Substitutions in an antibody Fv against a CsbD-like protein

The target, a CsbD-like domain-containing protein from Chloroflexota: MNYDILRDKWDQVQGELMKWWERLNDDDLQRIDGSSDELARLLQERYGYSQQEALFQIDEFLEKTEAKLHLLQQQR

The starting antibody Fv: VH: EVKLDETGGGLVQPGRPMKLSCVASGFDFSKFRMNWVRQSPEKGLEWVAQIFPKESGGETYYSDSVKGRFTISRDDSKSSVYLQMNNLRAEDMGIYYCTSTRASITYWGQGTLVTVSA VL: DVVMTQTPLSLPVSLGDQASISCRSSQSLLSFIGITRLHWYLQKPGQSPKLLIYKLSNRASGVPDRFSGSGSGTDFTLKISRVEAEDLGVYFCSQTLTLLVTFGGGTKLEIK

Folding the sequences together gives this model.
Amino acid sequence: MNYDILRDKWDQVQGELMKWWERLNDDDLQRIDGSSDELARLLQERYGYSQQEALFQIDEFLEKTEAKLHLLQQQR
Amino acid sequence: EVKLDETGGGLVQPGRPMKLSCVASGFDFSKFRMNWVRQSPEKGLEWVAQIFPKESGGETYYSDSVKGRFTISRDDSKSSVYLQMNNLRAEDMGIYYCTSTRASITYWGQGTLVTVSA
Amino acid sequence: DVVMTQTPLSLPVSLGDQASISCRSSQSLLSFIGITRLHWYLQKPGQSPKLLIYKLSNRASGVPDRFSGSGSGTDFTLKISRVEAEDLGVYFCSQTLTLLVTFGGGTKLEIK
């Protein structure tokens, strides 16, 4: 991963995180603060995922979220 | 072995409804995005509809050509995805594939033929 | 909508030859995180499409290493280093950068 969208787009994506992973709370979002490494650690802690599964989850989240942000920018 | 088995296709008159079903096996269905993709000689492969896992919000999305007429749904207890097609038109004719996706890995069923003819 | 354009429409080859199939997109498929959301499928005669390459260059499970994907921006290439009879069929590229998924028109690989 050559670029971490969580860091660059944090304000735009953090609201989607809690919809995607209901076990994350506002304190978790402050801890993540745009770090995909921290998000992966929290997913392992809260959901018992392996590191590999946490990364798969993050890829799915980012794919959907990027597509939604792209669509919203094109509409208005 | 991953299997996706579509049923419900056949001959239908224009303006009538039809419901397609797809039963999945060989993977954790509840974790996968499900789609319907259709194929015709005139238009090739066209994505039709998508439904996300319930744990990811369960959102649905449709191509503009079917929006308002088609409804995708899933039943995780039956490992099944459905496509309710209302007010069918000639341009809806084709082979309908059920597909499943996770982490950009996509599996396809064998397809079910939908023929729209008076 | 992102338009996907494939060339050639038909590619006749001899067994053992190298084959090269082109796909172009109407906009960049490079995501904000540096992942190119371009995929390749093979539809063999009488079968449904099957995933061949995902995210530009990753081979799906069971796909031989004679298949490779490459490209950048809006220009993508699928290469087959030594064509075998089991490779015959129609190849499709697809993009998933947007929720409105789109496919190329297909390239038929055939023996002649």

The site is mostly helical. The target presents an acidic stretch of Glu53, Asp59, Glu60, Glu63 and Glu66, alongside Lys64, Lys68, His70 and the nonpolar Ile5, Trp20, Phe56, Leu62 and Ala67. Numbering runs sequentially along each chain. All structures and binding outcomes here are computed predictions, with nothing measured in an assay. Each variant is built on and compared with the current lead, initially the starting design.

1. Light-chain Thr98, in CDR-L3, only grazes the target's Ala67 and His70. What happens to predicted binding with T98W? Result: It improves, and the variant becomes the current lead. Trp98 packs against the target's Glu66, Ala67 and His70, probably covering helix surface that threonine is too small to reach. Contacts also shift elsewhere, with light-chain Leu99 now meeting the target's Glu63 and Lys64.

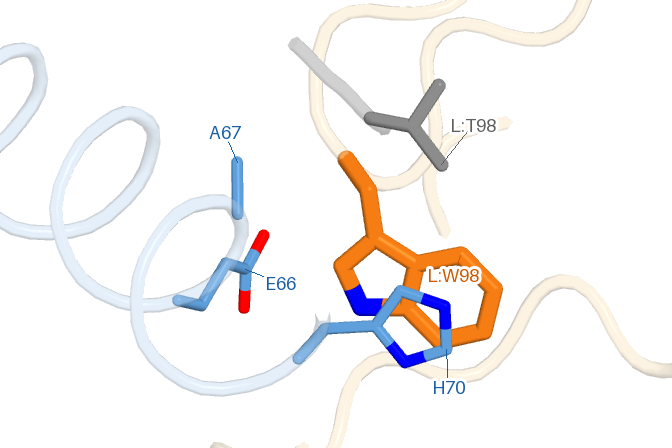
Light-chain T98W beside the target's Glu66, Ala67 and His70, with the old side chain gray, the new one orange and target residues blue. Only one of the repeated predictions is pictured each time, with dashes for its possible hydrogen bonds; a bond that most other predictions lack is treated as absent in the text.

2. Light-chain Leu99 rests on the target's Glu63, Lys64 and Ala67. Does L99N reduce the modelled hold on the target? Result: Yes, the predicted hold is reduced, so leucine stays. The variant cannot be placed reliably on the target. Asparagine's polar amide presumably suits alanine and the hydrocarbon stems of the charged residues less well than leucine does.

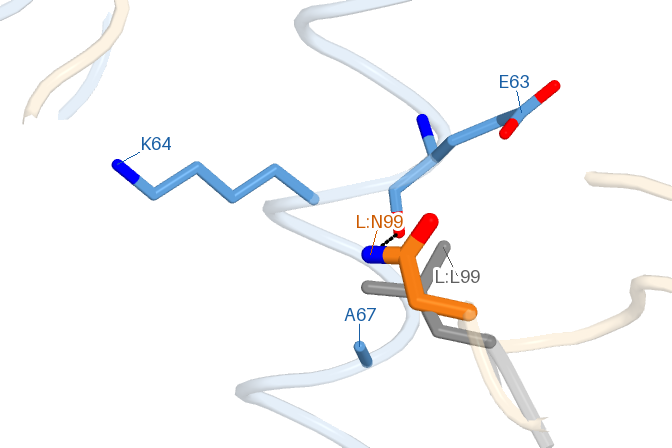
Light-chain L99N with the target's Glu63, Lys64 and Ala67.

3. Heavy-chain Arg33, in CDR-H1, forms a salt bridge with the target's Glu63. Is R33L one to keep, cut or shrug at? Result: Cut; predicted binding worsens sharply. No trustworthy binding arrangement emerges. Leucine cannot pair with a carboxylate, so the likely cost is an acidic patch left without its positive partner.

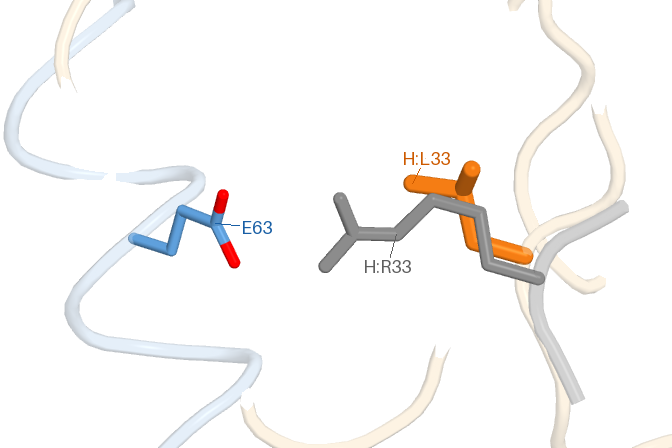
Heavy-chain R33L, overlaid on the earlier design's pose, with the target's Glu63.

4. Light-chain Phe32, in CDR-L1, lies against the target's Lys9, Glu66 and Leu69, and light-chain Trp98 against Glu66, Ala67 and His70. With F32L + W98I, is the binder predicted to become less sticky? Result: Yes, far less sticky in the model, and both substitutions are dropped. The variant's position is uncertain. Smaller aliphatic side chains may cover this surface poorly compared with broad rings, though we cannot divide the blame between them.

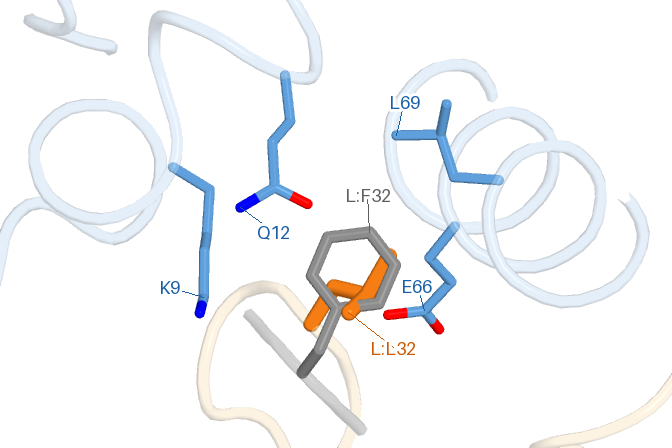
Light-chain F32L, overlaid on the earlier design's pose, with the target's Lys9, Gln12, Glu66 and Leu69.

5. Heavy-chain Ala103, in CDR-H3, touches the target's Phe56 and Asp59. Does A103V give better predicted affinity than the current lead has? Result: No, predicted affinity is about equal, and alanine stays. Valine touches the same residues, while light-chain Arg37 gains a salt bridge to the target's Asp59. The extra nonpolar bulk seems to fit without helping.

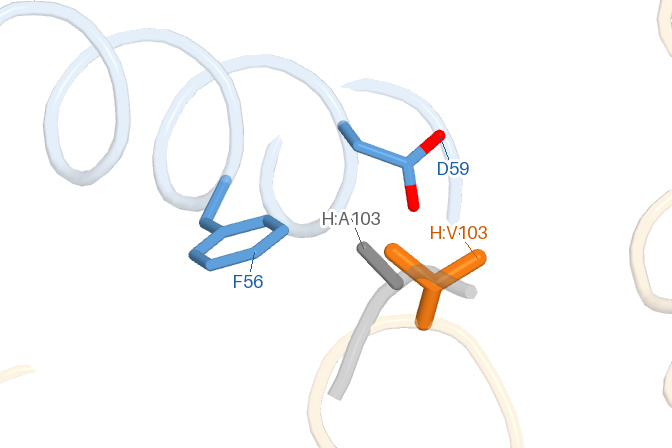
Heavy-chain A103V with the target's Phe56 and Asp59.

6. Heavy-chain Phe52, in CDR-H2, packs against the target's Glu60 and Lys64. What happens to modelled binding if we go with F52E? Result: It gets weaker, so the current lead stands. Glu52 forms a salt bridge with the target's Lys64, but the ring's packing disappears, as does light-chain Leu99's contact with that lysine. The ion pair apparently cannot repay those losses, especially near the target's acidic Glu60.

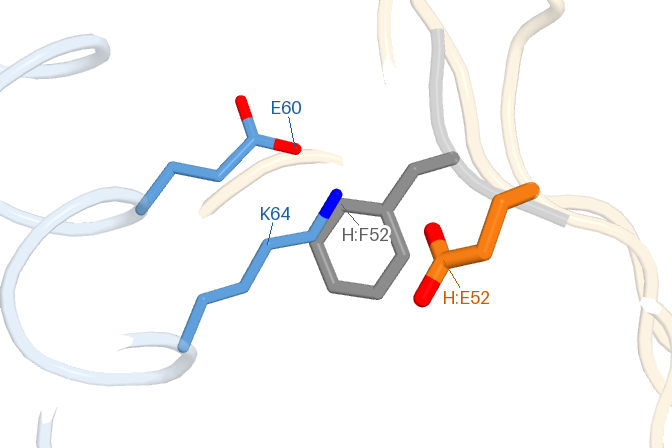
Heavy-chain F52E with the target's Glu60 and Lys64.

7. Heavy-chain Arg102, in CDR-H3, makes a salt bridge with the target's Glu53 and leans on Phe56. Does R102Y loosen the predicted hold? Result: No, the predicted hold becomes firmer, and this is the new lead. Tyr102 hydrogen-bonds to the target's Glu53 and Gln57 and packs on Glu53, Phe56 and Glu60. Heavy-chain Lys31 takes over the salt bridge to Glu53, so the variant probably gains aromatic packing while that charge stays paired.

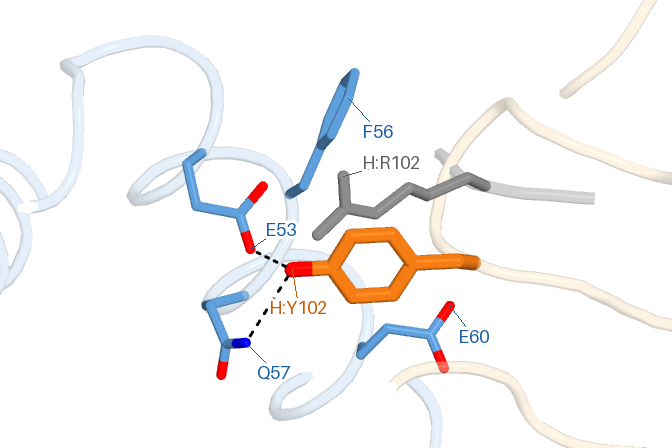
Heavy-chain R102Y with the target's Glu53, Phe56, Gln57 and Glu60.

8. Light-chain Ser31, in CDR-L1, hydrogen-bonds to the target's Glu66. What is the call on S31F: keep, cut or indifferent? Result: Cut; predicted binding is much worse. Phe31 packs on the target's Glu66, His70 and Gln73, but cannot make the hydrogen bond. Neighboring light-chain Phe32 leaves the target's His70 and meets Val13, suggesting that the added ring also disturbs the loop's fit.

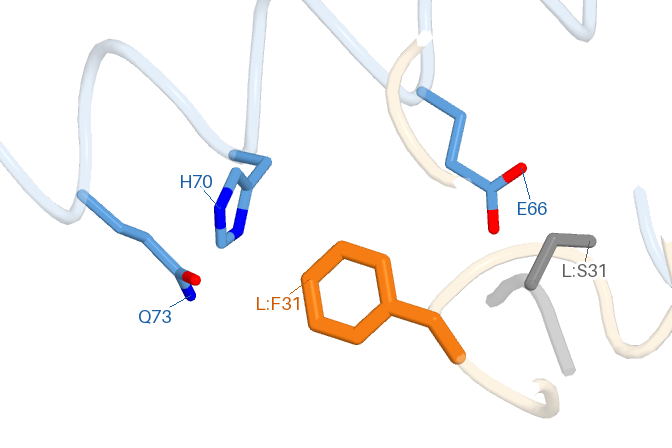
Light-chain S31F with the target's Glu66, His70 and Gln73.

9. Heavy-chain Gly57 just brushes the target's Lys64. Light-chain Ile33 packs on the target's Ile5, Leu62 and Glu66, and its backbone hydrogen-bonds to Glu66. Does heavy-chain G57N + light-chain I33F make the modelled binder less sticky? Result: No, it is predicted to be about as sticky, and neither is kept. Asn57 finds no lasting contact, while Phe33 extends its packing to the target's Lys9, Val13 and Thr65. Backbone hydrogen bonds vanish between light-chain residues 32 and 33 and the target's Glu66, and between heavy-chain Ser56 and the target's Lys64, so gains and losses may cancel.

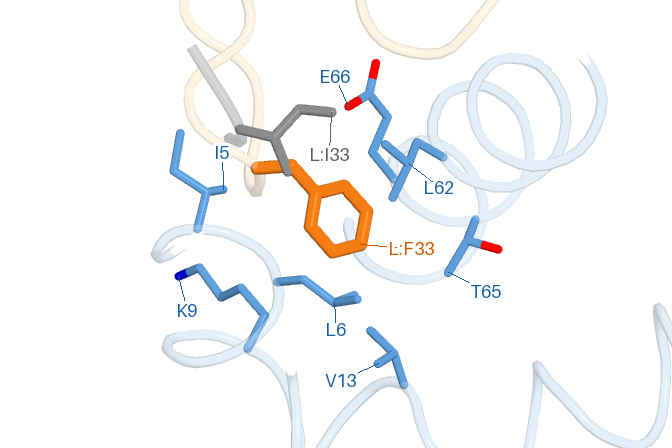
Light-chain I33F with the target's Ile5, Leu6, Lys9, Val13, Leu62, Thr65 and Glu66.

10. Return to light-chain Ser31 and its hydrogen bond with the target's Glu66. Does S31D give better predicted affinity? Result: No, predicted affinity is poorer, and serine stays. Asp31 presses a negative charge against the target's Glu66, and light-chain Phe32 loses its backbone bond to that residue. Repulsion probably contributes, and like phenylalanine, aspartate lacks serine's donor hydroxyl.

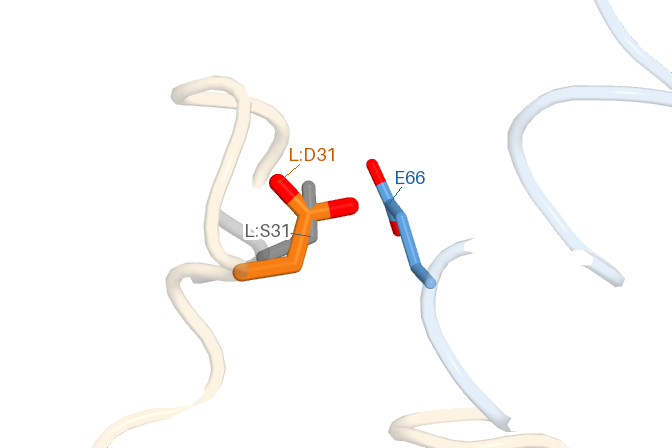
Light-chain S31D with the target's Glu66.

11. Heavy-chain Ser56 touches the target's Trp20 and bonds through its backbone to Lys64. Heavy-chain Tyr102 engages the target's Glu53, Phe56, Gln57 and Glu60. What does S56D + Y102L do to predicted binding? Result: It gets much weaker, and the pair is discarded. No dependable pose is found. Leucine lacks tyrosine's ring and hydroxyl, and aspartate brings charge beside the target's tryptophan; either or both could be responsible.

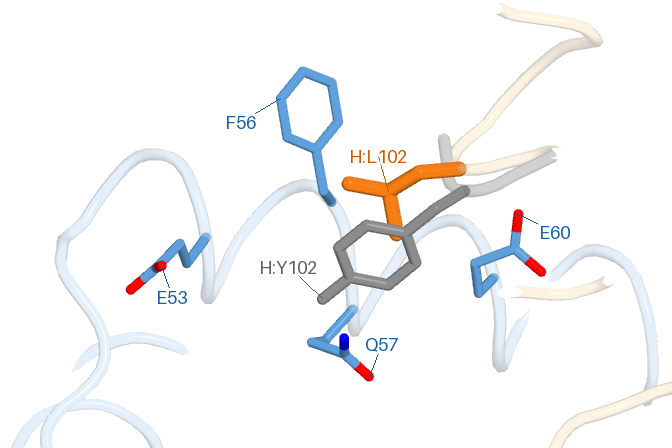
Heavy-chain Y102L with the target's Glu53, Phe56, Gln57 and Glu60.

12. Heavy-chain Arg33 now forms salt bridges with the target's Glu60 and Glu63, while heavy-chain Gly57 skims Lys64. Does R33F + G57T reduce the modelled hold? Result: Yes, the predicted hold is greatly reduced, so the current lead stands. The model cannot settle on a placement. Losing arginine's charge is the likelier cause, given R33L, although threonine may contribute.

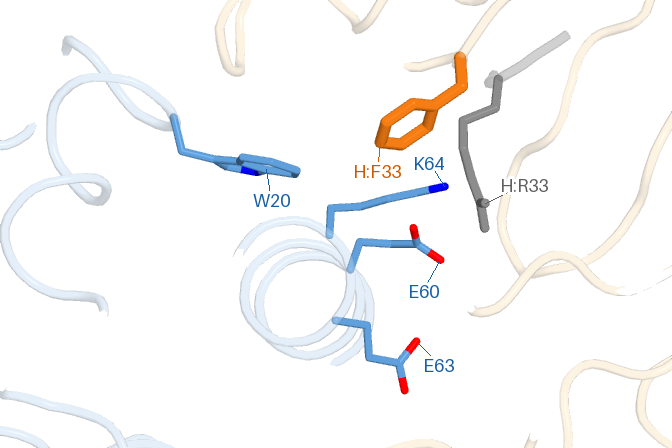
Heavy-chain R33F with the target's Trp20, Glu60, Glu63 and Lys64.

13. Heavy-chain Gly57, in CDR-H2, hardly reaches the target's Lys64. Keep, cut or indifferent on G57E? Result: Indifferent; predicted binding is essentially flat, and glycine stays. Glu57 only grazes the target's Lys19, Lys64 and Lys68. The charges are complementary, but the position seems too peripheral for a steady salt bridge.

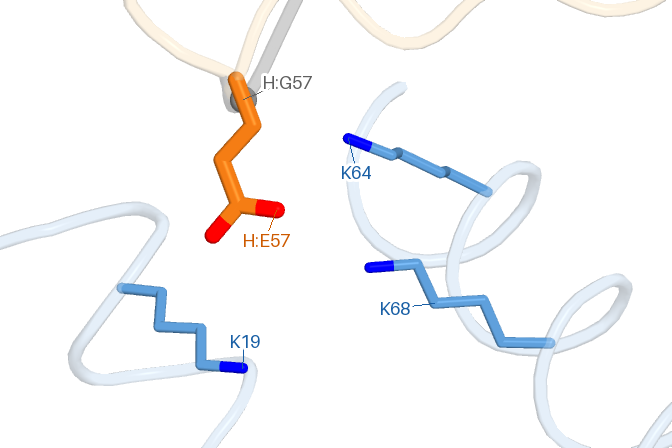
Heavy-chain G57E with the target's Lys19, Lys64 and Lys68.

14. Light-chain Gly34 lightly touches the target's Ile5, and light-chain Arg37 forms salt bridges with the target's Glu63 and Glu66. With G34N + R37T, is the binder predicted to be less sticky? Result: Yes, much less sticky by prediction, and neither is carried forward. Asn34 merely brushes the target's Tyr3, and Thr37 makes no stable contact. The lost salt bridges are the probable cause, but neither substitution is tested alone.

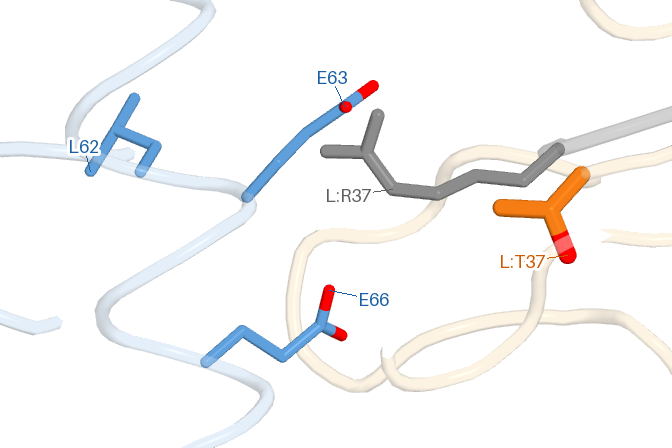
Light-chain R37T with the target's Leu62, Glu63 and Glu66.

15. Heavy-chain Phe52 now packs only on the target's Lys64. Heavy-chain Ala103 touches the target's Phe56 and bonds through its backbone to Glu60. Does F52W + A103S give better predicted affinity? Result: Yes, predicted affinity is better, and the variant becomes the current lead. Trp52 spans the target's Trp20, Glu60 and Lys64. Ser103 keeps alanine's contacts and adds a hydrogen bond to the target's Asp59. Both the broader ring and the hydroxyl plausibly help, but their shares are unknown.

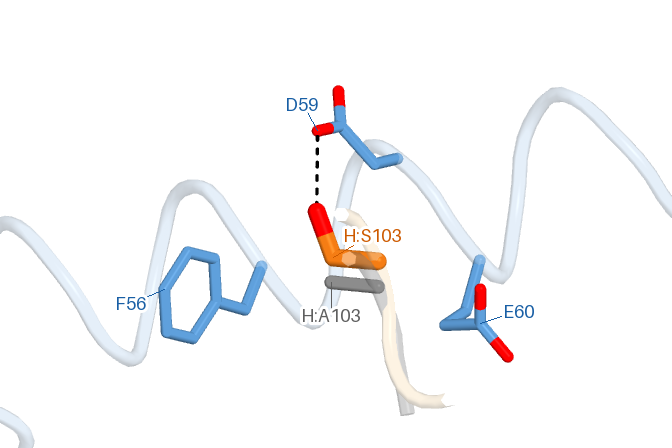
Heavy-chain A103S with the target's Phe56, Asp59 and Glu60.

That variant is the overall best, carrying light-chain T98W and heavy-chain F52W + R102Y + A103S. It has a confidently modelled interface and is predicted to bind far better than the starting design.

Its sequence: VH: EVKLDETGGGLVQPGRPMKLSCVASGFDFSKFRMNWVRQSPEKGLEWVAQIWPKESGGETYYSDSVKGRFTISRDDSKSSVYLQMNNLRAEDMGIYYCTSTYSSITYWGQGTLVTVSA VL: DVVMTQTPLSLPVSLGDQASISCRSSQSLLSFIGITRLHWYLQKPGQSPKLLIYKLSNRASGVPDRFSGSGSGTDFTLKISRVEAEDLGVYFCSQTLWLLVTFGGGTKLEIK

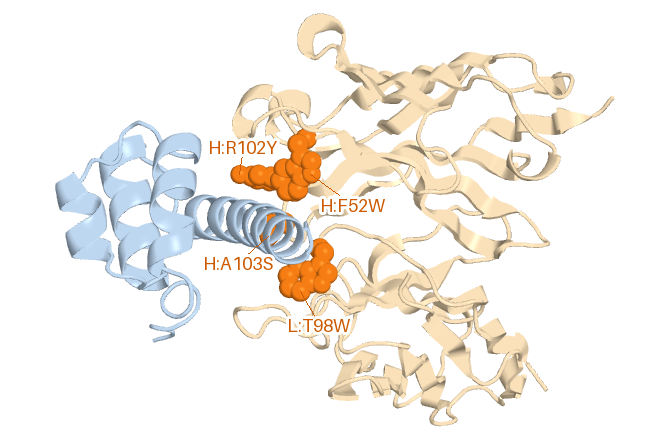
The whole final complex, with the target pale blue, the binder pale orange and side chains that differ from the start as orange spheres.

What does this target want? The predictions favor positive charges against its acidic stretch, particularly heavy-chain Arg33 at Glu60 and Glu63 and probably light-chain Arg37 at Glu63 and Glu66. Heavy-chain Lys31 and light-chain Lys55 add pairings with the target's Glu53 and Asp59.

Around those charges, they favor broad rings: light-chain Trp98 by the target's His70, heavy-chain Tyr102 by Phe56 and, on evidence from paired substitutions, heavy-chain Trp52 by Trp20 and light-chain Phe32 by Leu69. Light-chain Leu99 supplies nonpolar cover for the target's Ala67. A small hydrogen-bond donor suits light-chain position 31, and possibly heavy-chain position 103.

The predictions argue against removing heavy-chain Arg33's charge, placing acids at heavy-chain 52 or light-chain 31, putting a ring at light-chain 31, or making light-chain 99 polar. Heavy-chain position 57 shows little promise. Extra contacts appear to pay when the existing hydrogen bonds and charge pairings are preserved or replaced.